# Fitting an antibody to the surface of an acyl carrier protein

How can an antibody grip a surface where oily side chains lie among acids, small polar groups and exposed backbone? The chosen site on this Planctomycetota acyl carrier protein, built from loops and nearby helices, posed that problem. Covering nonpolar atoms is generally favorable, but a polar group that loses its water usually needs a new hydrogen-bonding partner.

Target sequence: MMADEIRQAVRTHLLEDVLAGEDPSNLTDDMPLRTSGIIDSMGVIRLTGFLEQRFGIRVEAHETGVENTDTVDAIVSFVESKAD

Starting antibody Fv: VH: QVQLQQSGTELMRPGASVKISCKAFGYSFTFTHMNWMKQRPGQGLDWIGYILPLNGVTTNNRKFKGKATLTVDRSSSTAYMELSSLTSEDSAVYYCARQLPNTMSLDYWGQGTLVTVSA VL: DIVLTQSPTYLAVSLGQRATISCRASESVIYLGKNYMHWYQQKPGQPPKLLIYRASNLESGIPARFSGSGSRTDFTLTINPVETDDVATYYCQQNKLQTSTFGSGTKLEIK

The predicted pose of the binder on its target:
Amino acid sequence: MMADEIRQAVRTHLLEDVLAGEDPSNLTDDMPLRTSGIIDSMGVIRLTGFLEQRFGIRVEAHETGVENTDTVDAIVSFVESKAD
Amino acid sequence: QVQLQQSGTELMRPGASVKISCKAFGYSFTFTHMNWMKQRPGQGLDWIGYILPLNGVTTNNRKFKGKATLTVDRSSSTAYMELSSLTSEDSAVYYCARQLPNTMSLDYWGQGTLVTVSA
Amino acid sequence: DIVLTQSPTYLAVSLGQRATISCRASESVIYLGKNYMHWYQQKPGQPPKLLIYRASNLESGIPARFSGSGSRTDFTLTINPVETDDVATYYCQQNKLQTSTFGSGTKLEIK
């Protein structure tokens, strides 16, 4: 399933980047990441680069708002919308 | 399992500073905001602010800016709140409470720390 | 700041009857399709206890006679039937966009 593949890749990226060393169960797919301060502006830049490289999509600056990047669920939905 | 244990009652003089603690047990301290609330006798709850232990970043109620300073010690899973320039208006019970990352609810609270500032 | 107005301030209810507590926000508490409004019970000498999170979700271990409803700006906590253990003060709290405010509280008594 495409969504499952996207979700696992995004979770792995976060757990290897800002959440390095944390139990994977502590990252729930509905928890706020940006508005909570877990990822900062540099974290968003790294996430964006990861998504472009991993999924072959182009992410424009105006698309990196909290509505597309604040949760794993939102990121997955965003990638799905770009992959069409 | 989840428990927040606060430091004991503080009897303070005006103008002093006090630092109270909230030690966390039984959950991942790093990614769970610790909130602080003030409650004067017979009064409602005032949100002071919160701190994310991951990076020490705080968000404070403007009402308490300059009054309350929030810090954490990740190695001991302990959150701290320092109240400065104490007045009788600071006499209250102070609570810590953890904020669940996804629901954002305050599901566990410390037992409270009474601070009394004598005239 | 989002102001939360609770009503009534005091509520006296007979055992076995329904208690209804209102919380109105000065602006919507919806973020990404969810209402960030929570309800707490506080008994004298105790810290508050979470009852309802995100408007309508019952916290684990809380009796089913507690329920929450509402959306956007208007929220209700319902206790049905009221029991003696429910004598307490009830607070609503919002934290949309990571800043919290509390309602002023509703004190429930048995008449």

HC and LC denote the antibody's heavy and light chains, each numbered sequentially rather than by an antibody scheme. All structures and binding effects described here came from computational prediction, not from laboratory measurement.

At the outset, the heavy-chain loops met target L19, E22, N26, D30, M31 and the S36–G37–I38 stretch, while the light chain reached target T35, S36, E67 and D70. Each design was made from, and compared with, the best one so far, called the template.

## 1. HC L52Q and LC Y31N

Changing HC L52 to glutamine and LC Y31 to asparagine was predicted to diminish binding, so the template stayed. The leucine, in CDR-H2, had rested against target I38, and the tyrosine, in CDR-L1, had hydrogen-bonded to target D70.

The new complex could not be modelled reliably. Glutamine is a polar neighbor for an isoleucine, and asparagine has less reach than tyrosine, so either change could have been responsible.

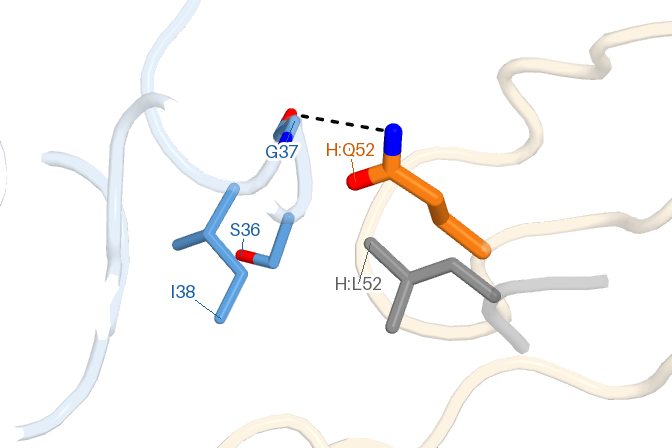
HC L52Q near target S36, G37 and I38, with the old side chain in gray, the new one in orange and the target residues in blue. Only one of the repeated predictions is pictured each time, with dashes for its possible hydrogen bonds; the discussion ignores those that don't recur across predictions.

## 2. HC L52M

With HC L52M alone, predicted binding was much weaker, and the change was dropped. No dependable binding geometry emerged. Methionine is hydrophobic like leucine, but unbranched and more flexible, which suggested that the contact with target I38 depended on shape as well as oiliness.

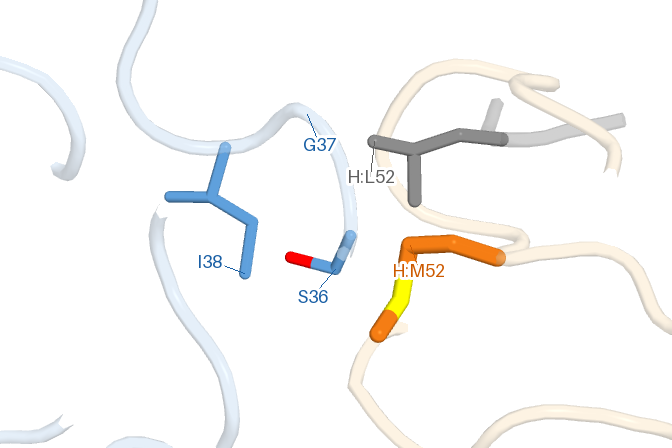
HC L52M beside target S36, G37 and I38.

## 3. HC F31A and HC L52T

Combining HC F31A with HC L52T had a strongly negative predicted effect, and neither was kept. In CDR-H1, F31 had lain against target L19 and E22, while L52 had covered target I38.

Both replacements were smaller and probably left nonpolar surface uncovered. The antibody's placement was again uncertain, and the loss could not be divided between the changes.

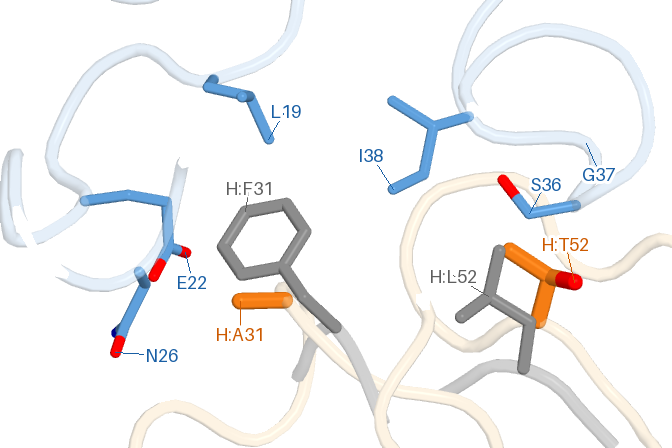
HC F31A and HC L52T with target L19, E22, N26, S36, G37 and I38.

## 4. HC F31I

HC F31I was predicted to boost binding and became the template. Where phenylalanine had touched target L19 and E22, isoleucine touched E22 and N26. Next door, HC T30 gained a hydrogen bond to target E22.

A compact branched side chain may have let the loop settle closer to these polar residues while still offering substantial nonpolar surface.

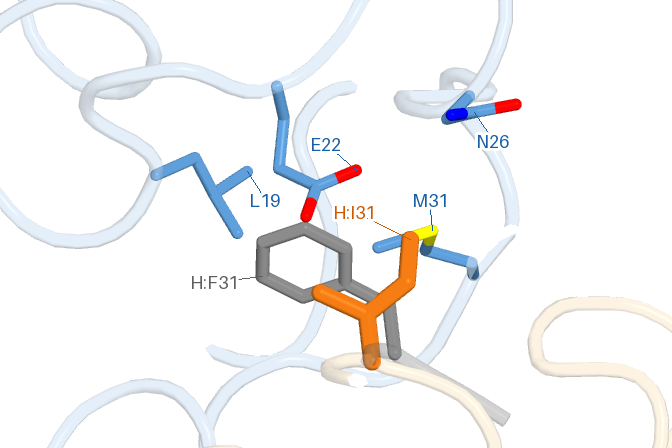
HC F31I among target L19, E22, N26 and M31.

## 5. HC P101F

Predicted binding was sharply reduced by HC P101F, in CDR-H3, and the template was retained. Phenylalanine still met target M31, as proline had, but the adjacent HC N102 lost its contact with that methionine.

Proline's ring restricts the backbone. Replacing it with a bulky aromatic group may have disturbed a loop shape that held both residues against the target.

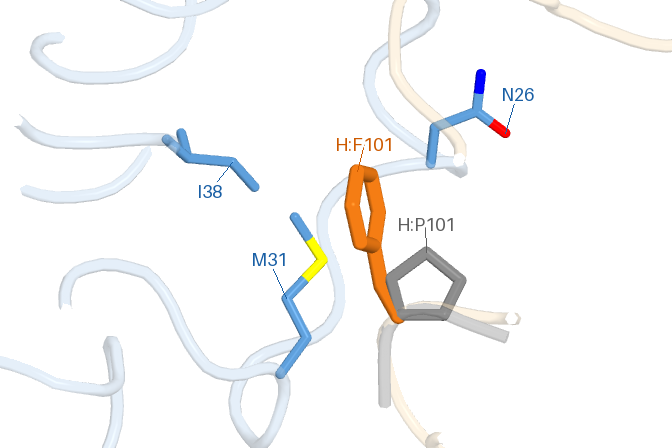
HC P101F with target N26, M31 and I38.

## 6. HC L54I

The CDR-H2 change HC L54I gave weaker predicted binding and was set aside. Leucine had leaned against target I38, whereas isoleucine only grazed target V18 and L19.

LC L32 gained contact with target D70, but packing was lost between HC N102 and target M31, LC Y31 and target D70, and LC Q98 and target S36. Moving the side-chain branch closer to the backbone apparently shifted the fit across the interface.

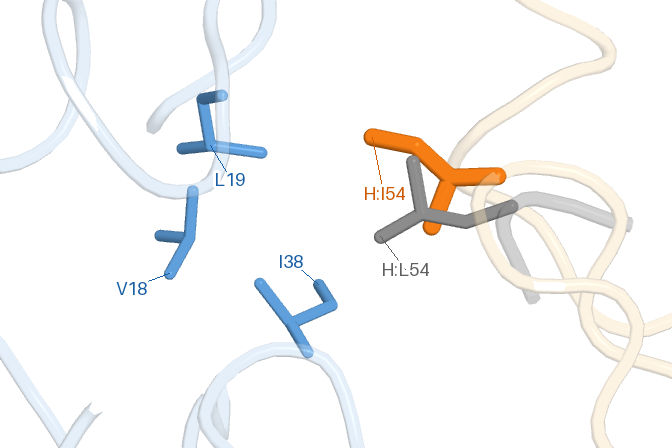
HC L54I near target V18, L19 and I38.

## 7. HC H33F

HC H33F was predicted to diminish binding greatly, so histidine stayed. This CDR-H1 residue had both touched target S36 and hydrogen-bonded to its backbone. Phenylalanine preserved the touch but, lacking ring nitrogens, could not make the bond. The likely cost was a backbone polar group left covered without a partner.

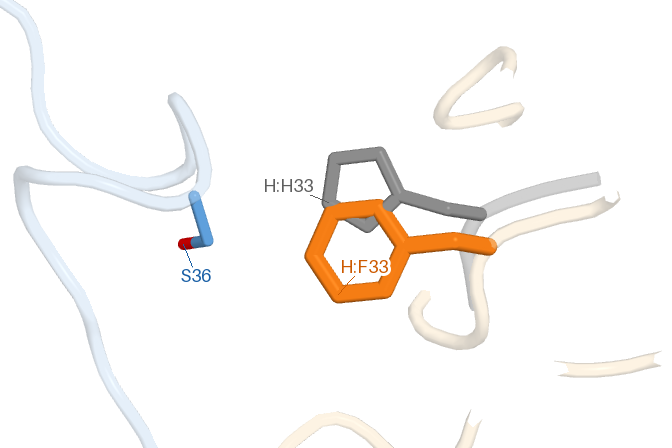
HC H33F next to target S36.

## 8. HC P101A

For HC P101A, the predicted effect was negative, and the template did not change. Alanine maintained contact with target M31, yet HC N102 lost its own. The hydrogen bond from HC T30 to target E22 also disappeared, as did the contact between LC Q98 and target T35.

Since a small replacement and a large one had both fared worse, proline's rigidity seemed a better explanation than size alone.

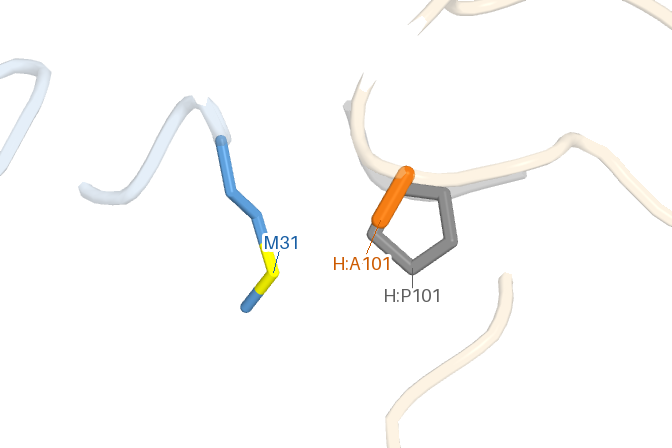
HC P101A beside target M31.

## 9. LC Q98M and LC T99I

Predicted binding was essentially unchanged by LC Q98M with LC T99I, and this CDR-L3 pair was not adopted. Glutamine had nestled against target T35 and S36, which methionine only brushed. Neither residue at position 99 engaged the target consistently.

HC N102 also lost target M31, and LC Y31 lost its hydrogen bond and packing with target D70. The contacts did not explain why these losses cost so little.

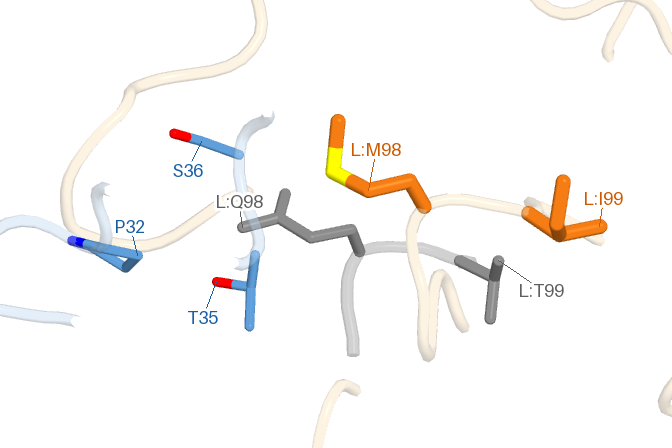
LC Q98M and LC T99I with target P32, T35 and S36.

## 10. LC R54Q

LC R54Q, in CDR-L2, left predicted binding about the same, and arginine was retained. It had made only glancing contact with target D30, and glutamine made no lasting contact. Although arginine complements an aspartate's charge, such a loose pairing probably contributed little in this template.

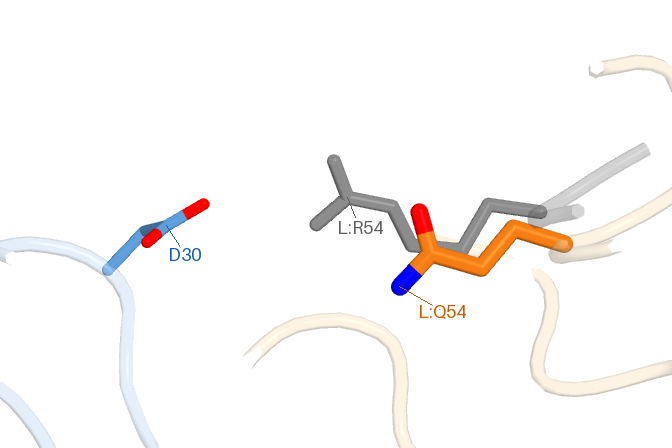
LC R54Q near target D30.

## 11. HC V57L and LC I30L

Together, HC V57L and LC I30L improved predicted binding, and both entered the template. In CDR-H2, valine had made no persistent contact, but the longer leucine reached target G37. Glycine has no side chain, so a neighbor can lie directly against its backbone.

LC position 30, in CDR-L1, had no stable target contact before or after. The new G37 contact was a plausible source of the gain, though this design did not separate the changes.

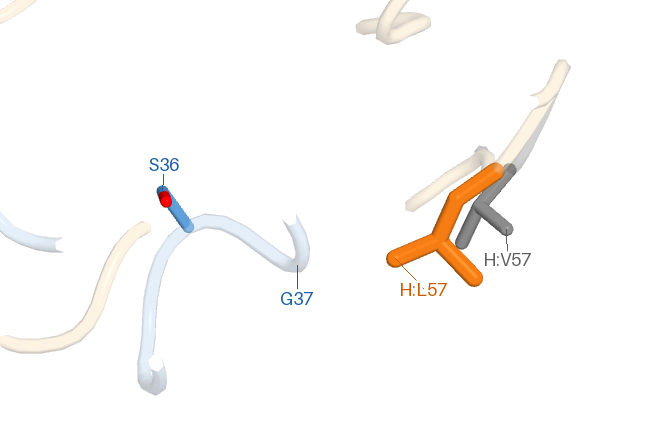
HC V57L beside target S36 and G37.

## 12. HC L57F

Predicted binding was stronger with HC L57F, which was carried forward. Leucine had covered target G37, and phenylalanine extended that coverage to S36. A broad, flat ring appeared well suited to these small residues, and this time the gain belonged to position 57 alone.

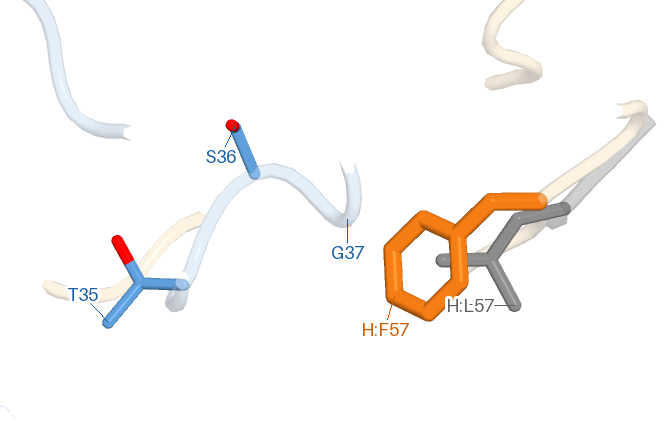
HC L57F with target T35, S36 and G37.

## 13. LC Q98M

On its own, LC Q98M reduced predicted binding and was discarded. Methionine lay against target T35 and S36 just as glutamine had, so the contacts offered no clear explanation.

A polar amide may suit these hydroxyl-bearing residues somewhat better. However, the same change had been tolerated in design 9, where either LC T99I or the different template could have masked a cost.

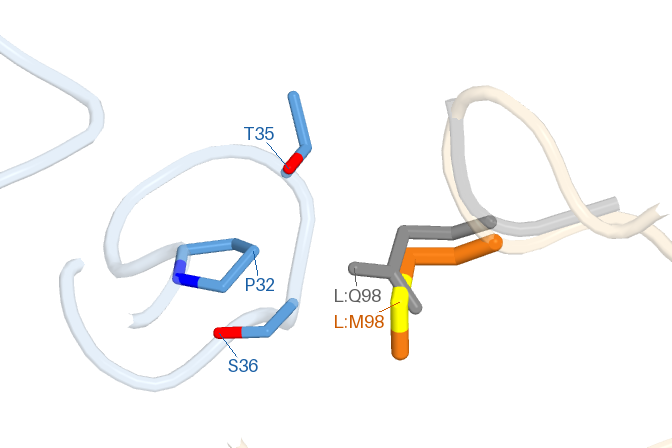
LC Q98M near target P32, T35 and S36.

## 14. HC Y50S

HC Y50S made little difference to predicted binding, and the template stood. The CDR-H2 tyrosine had only skimmed target T35 and S36. Serine formed no regular contact, and LC Q98 lost its contact with target T35. Despite its size, the tyrosine ring seemed to contribute little here.

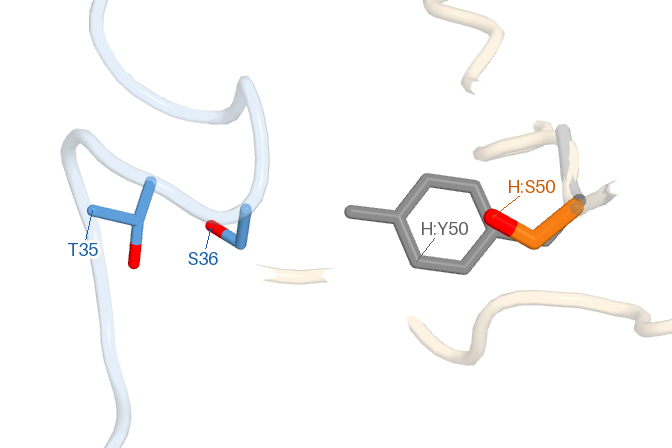
HC Y50S with target T35 and S36.

## 15. HC M34I

The predicted effect of HC M34I was positive, making it the new template. Neither side chain at this CDR-H1 position made sustained contact with the target. Nevertheless, HC I31 gained contacts with target M31 and I38, and LC K34 with target D30.

The benefit was probably indirect, with the stiffer, branched isoleucine supporting the loop in a better-fitting shape.

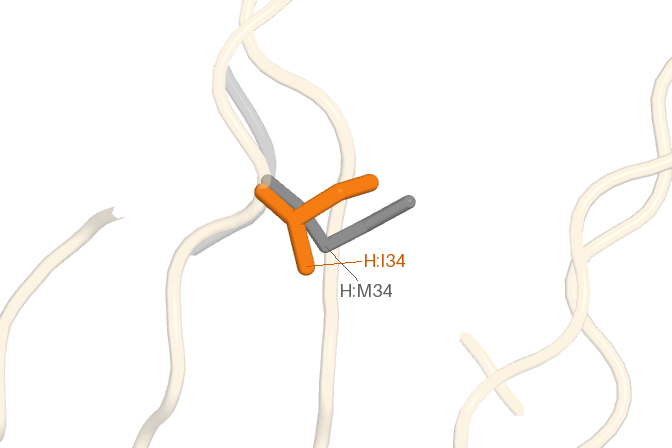
HC M34I, with no target residue close enough to be drawn.

## The resulting antibody

Design 15 was the best overall, with a confidently modelled interface and much stronger predicted binding than the starting antibody. It carried HC F31I, HC M34I, HC V57F (by way of leucine) and LC I30L.

Final sequence: VH: QVQLQQSGTELMRPGASVKISCKAFGYSFTITHINWMKQRPGQGLDWIGYILPLNGFTTNNRKFKGKATLTVDRSSSTAYMELSSLTSEDSAVYYCARQLPNTMSLDYWGQGTLVTVSA VL: DIVLTQSPTYLAVSLGQRATISCRASESVLYLGKNYMHWYQQKPGQPPKLLIYRASNLESGIPARFSGSGSRTDFTLTINPVETDDVATYYCQQNKLQTSTFGSGTKLEIK

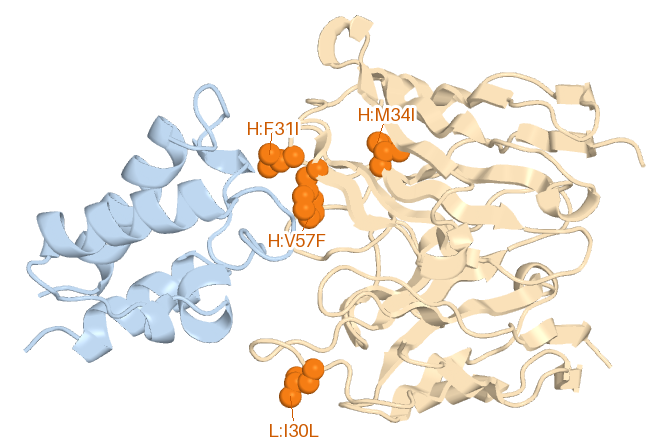
The final complex, with the target in pale blue, the antibody in pale orange and side chains that differ from the start as orange spheres.

## What this target wants from a binder

The predictions favored close, shape-specific coverage of target S36, G37 and I38. This came from leucine at HC 52 and a flat aromatic ring at HC 57, with HC H33 and HC N55 hydrogen-bonding to the backbone of target S36 and G37, respectively. Leucine was also preferred to isoleucine at HC 54, although it was not among the final contacts.

Around target M31, the models favored proline at HC 101 and a branched hydrophobic residue at HC 31, apparently supported by isoleucine at HC 34. The target's acids found polar partners in the final model: E22 with HC T30, D70 with LC Y31, and D30 in a salt bridge with LC R54, though that arginine had been dispensable in an earlier template. Glutamine remained the safer choice at LC 98, beside target T35 and S36.

Above all, the predictions argued against removing the hydrogen bond of HC H33, replacing HC P101, or treating hydrophobic side chains as interchangeable near target I38.